Biochemist: One target leucine lies where the nanobody's CDR1 and CDR2 meet. The target is a STAS domain-containing protein from Nocardia, possibly just one domain of it.

Its sequence is: MSTVSLAHSHIANEMPGRRSRCTPNGNGRRTAGTGSTDCLIIAVTGELDMNGLPAFRTALSVAVDAAPPTVIVDLRHTRFLSVRNAVVLLDAVQRATRRGVGILVPNAPPAVERVLDVTGVRTLVHREPDPSSS

The starting nanobody is: DVQLVESGGGLVQPGGSLRLSCAASESIANIFGMAWYRQGPGEQRELVAVILSNGRAGYADSVKGRFTISRDNAKNMVYLLMSNLRPEDTAVYYCNRANEGPWGQGTQVTVSS

Co-folded model of the target and the binder:
Amino acid sequence: MSTVSLAHSHIANEMPGRRSRCTPNGNGRRTAGTGSTDCLIIAVTGELDMNGLPAFRTALSVAVDAAPPTVIVDLRHTRFLSVRNAVVLLDAVQRATRRGVGILVPNAPPAVERVLDVTGVRTLVHREPDPSSS
Amino acid sequence: DVQLVESGGGLVQPGGSLRLSCAASESIANIFGMAWYRQGPGEQRELVAVILSNGRAGYADSVKGRFTISRDNAKNMVYLLMSNLRPEDTAVYYCNRANEGPWGQGTQVTVSS
Repeated sequence: MSTVSLAHSHIANEMPGRRSRCTPNGNGRRTAGTGSTDCLIIAVTGELDMNGLPAFRTALSVAVDAAPPTVIVDLRHTRFLSVRNAVVLLDAVQRATRRGVGILVPNAPPAVERVLDVTGVRTLVHREPDPSSS
Repeated sequence: DVQLVESGGGLVQPGGSLRLSCAASESIANIFGMAWYRQGPGEQRELVAVILSNGRAGYADSVKGRFTISRDNAKNMVYLLMSNLRPEDTAVYYCNRANEGPWGQGTQVTVSS
């Protein structure tokens, strides 16, 4: 069972904590008068198997079609990623590249990272270091 | 906490049109993306369309060419113009700025002869 959602982050004012960042290179540096890169976030929780494939494909298609500077595919809470869904992600990354859309995939659990590696997705996306990792 | 109220649903015949409205209780001007979702009977909620703050929009393949999403930041409104409606468009439609809760009650669209 999986939940696939589309979210966004947009920095309008500073909160007491840090704001989520959507930079293509993951740097996070900002200059006066320049906000963070706006993005759409596709977050997946649980096990992304064949039942979740249509929702995942649709979320990727809608996000890339809108052509934001960056789409984050957040798999940090994904316990399982089927190869078919990883191929769907690969196709979306290739379409995103042709449209100038950056795809950022934060580090995910080891089992998911292995699937991203064997399908070739891992080498084609931007990564963001996970500060909670030791 | 932003509350979102959907309206404009109803019963229409196939081929008909409806315009859904989403009224926000607070400013949406600083929200990068606003979206419409729908949920049919026994189905999971699915993303239909998104509109970015610069006016660019993205659509699910099943509705592309038939639906148009728009936003009016001055009025704190998001709209979904639905044309050439089909029975498979029957669902409760929800507006949200992403998967940030809570969801509204939605507005029912029923396409039936």

Structural biologist: That is Leu40, numbering each chain sequentially rather than by an antibody scheme. Binder Phe32, Val50 and Leu52 gather around it. All structures and binding effects here are a prediction model's plausible guesses, not measurements.

Biochemist: I'm thinking about p.Leu52Arg, in the binder's CDR2. Worth it?

Structural biologist: Probably not; binding is predicted to fall sharply. Leu52 rests against target Leu40, Ala66 and Pro68, whereas the arginine variant cannot be placed reliably. That nonpolar patch presumably offers a charge little compensation for losing its water.

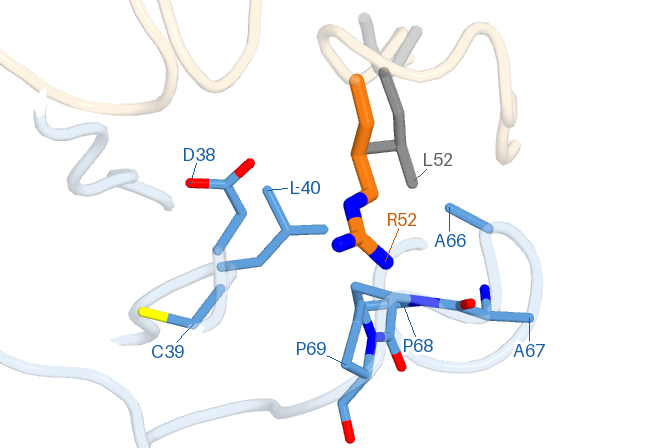
Binder p.Leu52Arg is laid onto the earlier pose near target Leu40, Ala66 and Pro68, with the old side chain gray, the new orange and target residues blue. Each close-up shows one of several predicted models, with close polar atoms joined by dashes; some don't hold up in repeat predictions, and the text doesn't count them.

Biochemist: Can p.Phe32Tyr, in CDR1, out-bind the starting design?

Structural biologist: Yes, it is predicted to. The ring keeps target Asp38, Cys39, Leu40 and Pro68, though it loses His8. A hydroxyl may suit this partly polar edge, but no new hydrogen bond explains the gain. Tyr32 carries forward.

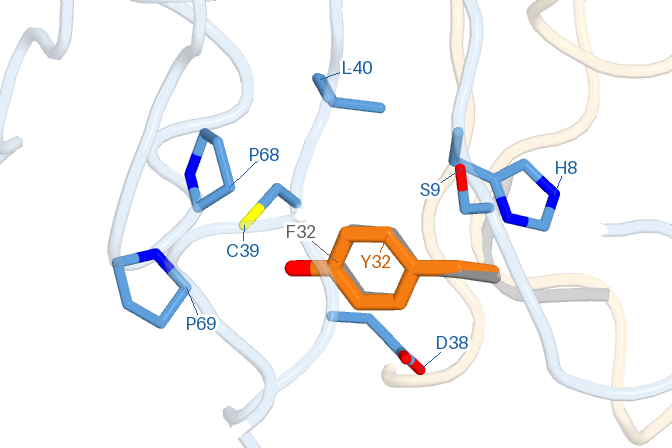
Binder p.Phe32Tyr is shown with target His8, Asp38, Cys39, Leu40 and Pro68.

Biochemist: True or false: against the best design so far, p.Tyr32Asn with CDR3's p.Ala98Gly changes binding very little.

Structural biologist: False; predicted binding deteriorates greatly, and no dependable complex emerges. Asparagine lacks the ring that covered target Asp38 through Leu40, while binder Ala98 only grazed target His8 and Leu40. I suspect the missing ring, but glycine could also loosen CDR3.

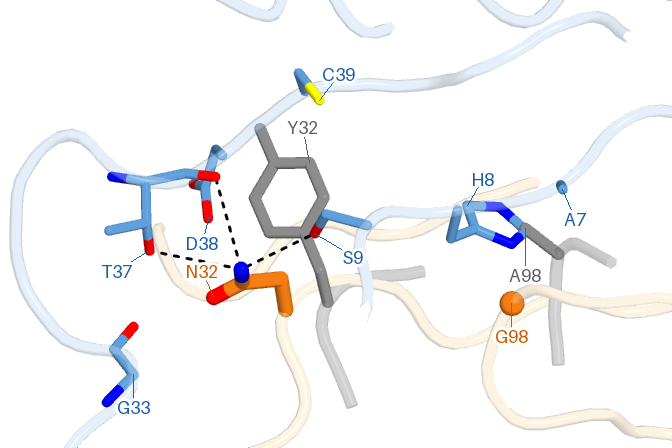
Binder p.Tyr32Asn and p.Ala98Gly are shown with target His8, Asp38 and Cys39.

Biochemist: Is p.Val50Leu, in CDR2, worth making?

Structural biologist: Probably not here; binding is expected to fall. In the best design so far, Val50 touches target Val62. Leucine also reaches Leu6 and Leu40, but hydrogen bonds disappear between binder Tyr59's backbone and target Asp65, and between binder Asp61 and target Ser61. The extra bulk may nudge the binder off that helix.

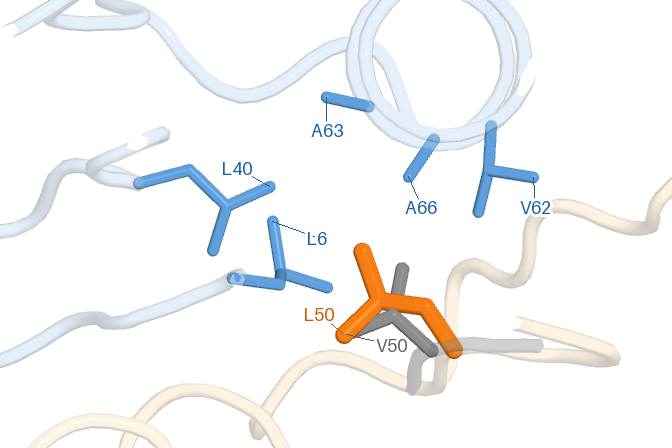
Binder p.Val50Leu is shown with target Leu6, Leu40 and Val62.

Biochemist: Can p.Tyr32Phe with its CDR1 neighbor p.Gly33Val beat the best design so far?

Structural biologist: No, it falls far short in the prediction. Gly33 had no stable contact, whereas valine meets target His8 and Leu40. The ring at 32 trades target Pro68 for His8, the binder shifts, and its Tyr59 loses the bond to target Asp65. Valine may act as a wedge, though its effect isn't isolated.

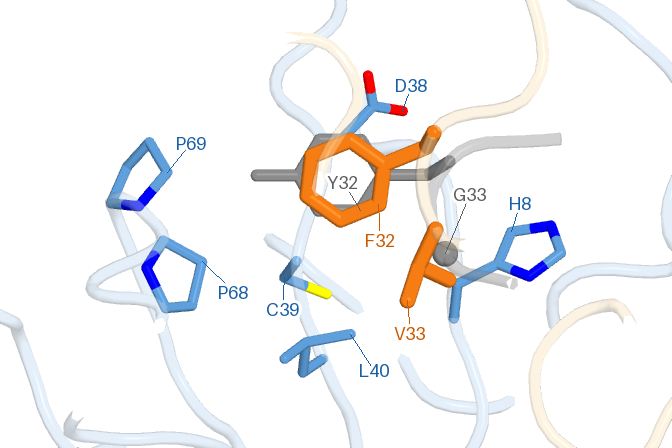
Binder p.Tyr32Phe and p.Gly33Val are shown with target His8, Leu40 and Pro68.

Biochemist: True or false: CDR1's p.Asn30Arg together with p.Leu52Arg makes little difference.

Structural biologist: False; modelled binding drops steeply, with no trustworthy placement. Asn30 had no regular partner to lose, but Leu52 covered target Leu40, Ala66 and Pro68. Arginine at 52 was already damaging alone, so it may be enough to explain this.

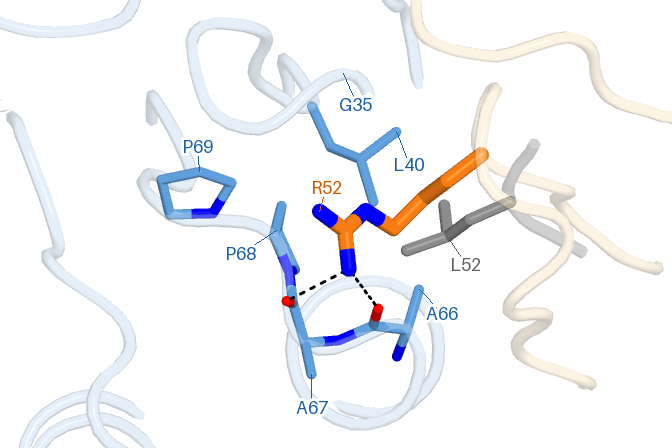
Binder p.Leu52Arg is shown with target Leu40, Ala66 and Pro68.

Biochemist: What about pairing p.Asn30Arg with p.Leu52Phe? Worth it?

Structural biologist: Probably not; a large loss is predicted, and the binder's position is again uncertain. Phenylalanine stays nonpolar, but its rigid ring may not fit where leucine met target Leu40, Ala66 and Pro68. Binder Arg30 could share the blame.

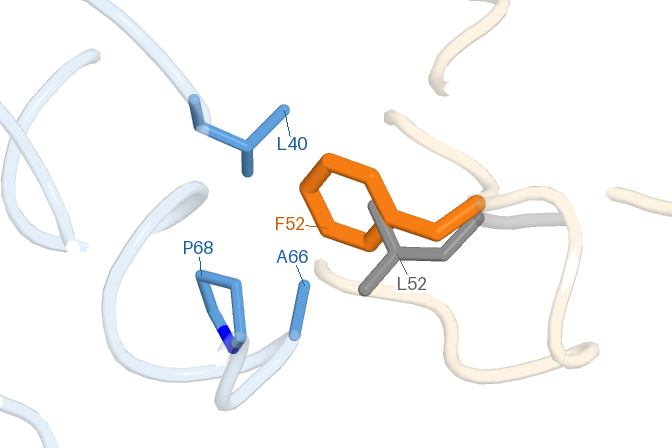
Binder p.Leu52Phe is laid onto the earlier pose beside target Leu40, Ala66 and Pro68.

Biochemist: Can the p.Leu52Ile variant out-bind the best design so far?

Structural biologist: Yes, by prediction it can. Isoleucine keeps target Leu40 and Ala66 but releases Pro68, and the hydrogen bonds from binder Tyr59 and Asp61 go too. Branching nearer the backbone may fit better, although the contacts don't explain the gain. Ile52 is kept alongside Tyr32.

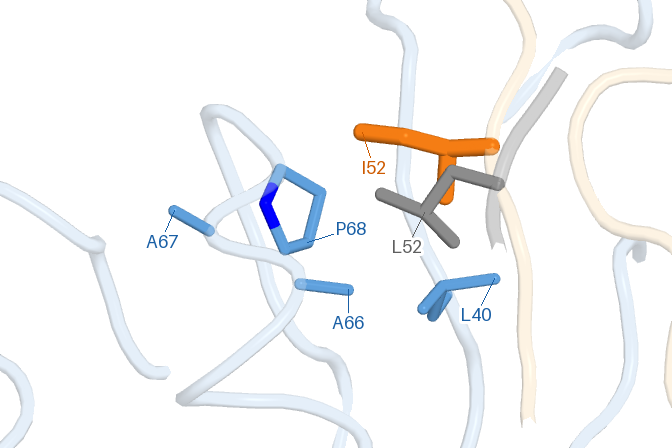
Binder p.Leu52Ile is shown with target Leu40, Ala66 and Pro68.

Biochemist: True or false: p.Tyr32Ile plus CDR2's p.Arg56Leu leaves binding much as it is.

Structural biologist: False; computed binding is far weaker, with no convincing arrangement of the chains. Isoleucine lacks the flat face that tyrosine laid against target Asp38 through Leu40 and Pro68. Leucine's side chain cannot hydrogen-bond to target Ala66's backbone as Arg56 did. Either loss could matter.

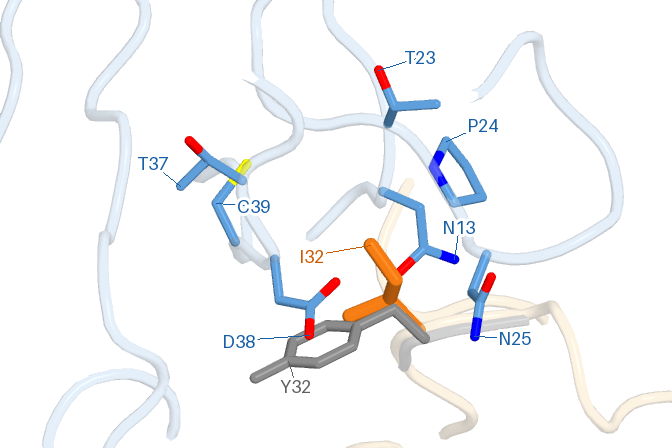
Binder p.Tyr32Ile is laid onto the earlier pose with target Asn13, Asp38 and Cys39.

Biochemist: I'm considering p.Val50Leu with p.Glu100Lys, in CDR3. Worth it?

Structural biologist: Probably, yes. A gain in binding is predicted. Binder Glu100 hydrogen-bonded to the backbone of target Asn13 and Glu14; lysine instead forms a salt bridge with Glu14. Position 50 keeps target Leu40 and exchanges Val62 for Ile11, while binder Arg56 settles against target Ala66.

Charge pairing is an appealing explanation, since Leu50 alone hurt earlier. But that leucine now has different neighbors, so neither substitution gets sole credit. Both carry forward.

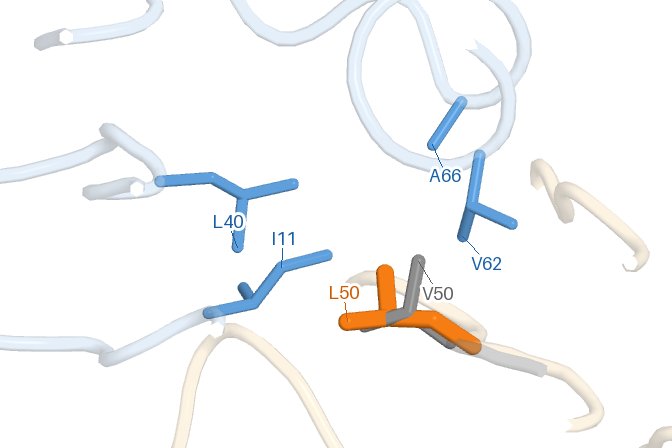
Binder p.Val50Leu is shown with target Ile11, Leu40 and Val62.

Biochemist: Can p.Tyr59Leu, in CDR2, out-bind that design?

Structural biologist: No, the prediction is a tie. Either side chain only brushes target Val62, which suggests the ring contributes little. Binder Ala98 loses its contact with target Ala12 at no evident cost. Tyr59 stays.

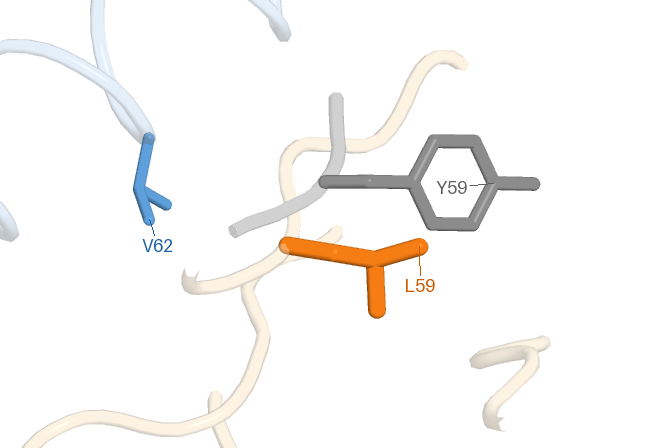
Binder p.Tyr59Leu is shown with target Val62.

Biochemist: True or false: p.Arg56Trp hardly alters binding.

Structural biologist: False; expected binding deteriorates severely, and the variant finds no reliable seat. Arg56 lay against target Ala66 and bonded to its backbone. Tryptophan removes a possible repulsion from target Arg99, but presumably cannot reproduce arginine's flexible, hydrogen-bonding reach.

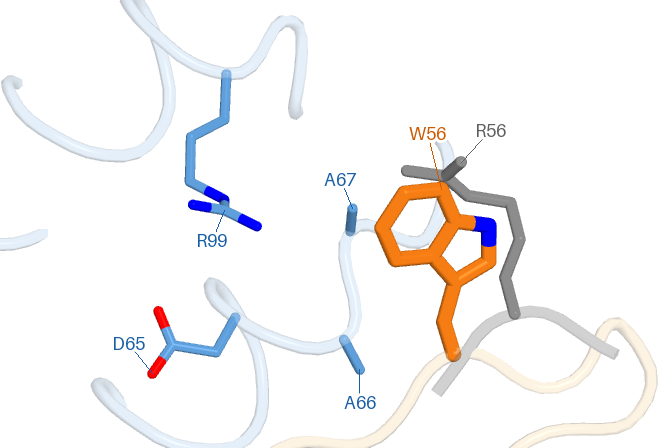
Binder p.Arg56Trp is shown with target Asp65, Ala66 and Arg99.

Biochemist: Would p.Tyr32Phe with p.Tyr59Leu be worthwhile?

Structural biologist: Not for binding; no real change is expected. Phenylalanine covers the same target residues as Tyr32, and Leu59 still skims target Val62. Binder Ala98 and Asn99 lose, respectively, a contact with target Ala12 and a hydrogen bond to His10, while binder Arg56 is no longer near target Arg99. The hydroxyl at 32 seems dispensable in this setting. Neither substitution is kept.

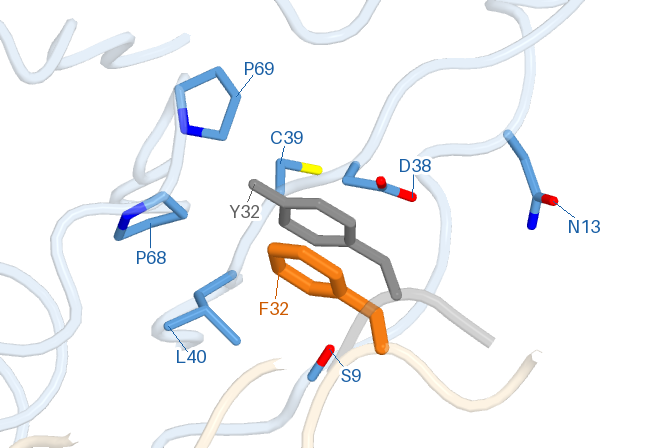
Binder p.Tyr32Phe is shown with target Asp38, Cys39, Leu40 and Pro68.

Biochemist: Can p.Leu50Tyr outdo the best design so far?

Structural biologist: No, its predicted binding falls well short. Leu50 nestles against target Ile11 and Leu40, whereas tyrosine leaves the docking unresolved. A long ring with a polar tip is probably too much for that nonpolar space.

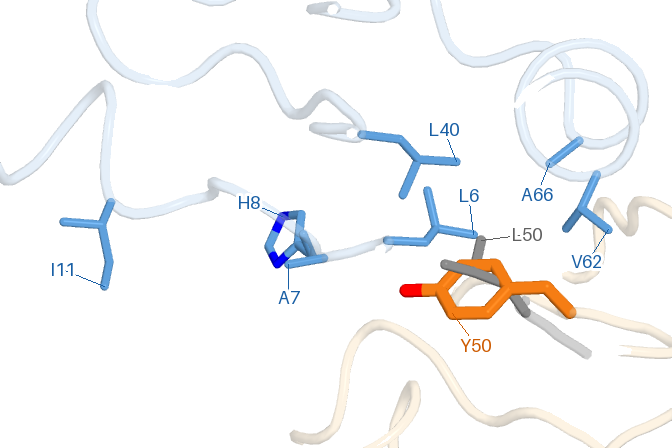
Binder p.Leu50Tyr is shown with target Ile11, Leu40 and Val62.

Biochemist: True or false: p.Tyr32Lys changes binding very little.

Structural biologist: False; a large drop is predicted. Lysine abandons target Asp38, Cys39, Leu40 and Pro68 for contact and a backbone hydrogen bond with His8. The binder moves: its Leu47 and Leu50 lose target Ile11, and its Gly33 loses a backbone bond to target Asn13. New contacts from binder Leu50 to target Val62 and binder Ser53 to target Asp38 apparently don't compensate.

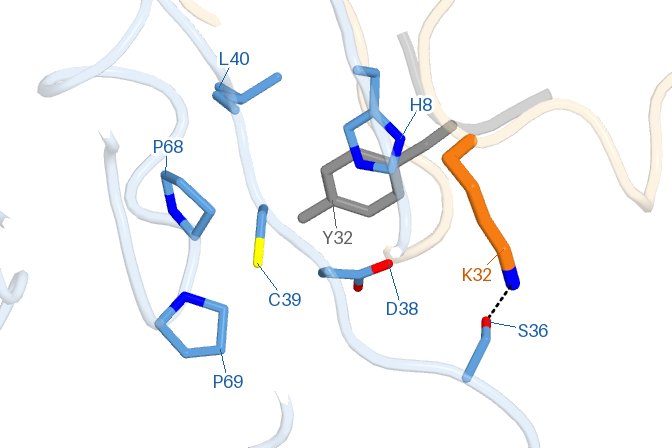
Binder p.Tyr32Lys is shown with target His8, Asp38, Leu40 and Pro68.

Biochemist: Which design comes out best overall?

Structural biologist: The one carrying p.Phe32Tyr, p.Val50Leu, p.Leu52Ile and p.Glu100Lys. It is predicted to bind far better than the start, with a confidently modelled interface.

Its sequence is: DVQLVESGGGLVQPGGSLRLSCAASESIANIYGMAWYRQGPGEQRELVALIISNGRAGYADSVKGRFTISRDNAKNMVYLLMSNLRPEDTAVYYCNRANKGPWGQGTQVTVSS

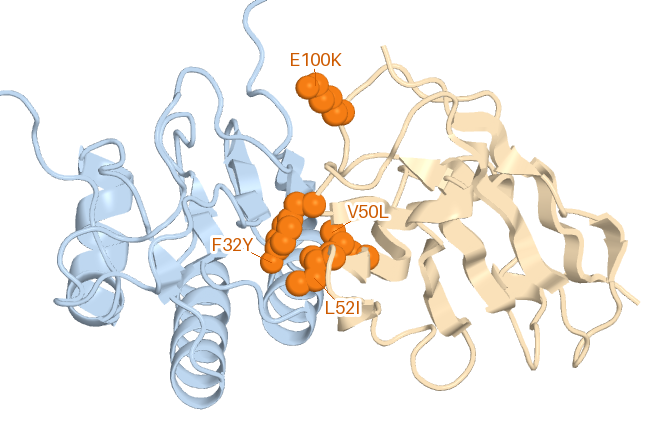
The final complex shows the target in pale blue, the binder in pale orange and the substituted side chains as orange spheres.

Biochemist: So what does this target want from a binder?

Structural biologist: The predictions favor a closely fitted, largely nonpolar cover around target Leu40. On the binder, that means an aromatic ring at 32, isoleucine at 52 and an aliphatic residue at 50, with leucine favored only in the company of Ile52 and Lys100. Framework Leu47 extends the cover over target Ile11 and Val62.

Around that core, they favor polar partners. Binder Arg56 bonds to target Ala66's backbone, binder Gly33's backbone to Asn13, and binder Asn99 to His10. Binder Lys64 and Lys100 pair with target Asp65 and Glu14. Binder position 59 tolerates tyrosine or leucine.

They argue against lysine at binder position 32, tyrosine at 50, arginine at 52 and tryptophan at 56. Asparagine or isoleucine at 32, valine at 33 and phenylalanine at 52 also look risky, though each appears only alongside another substitution.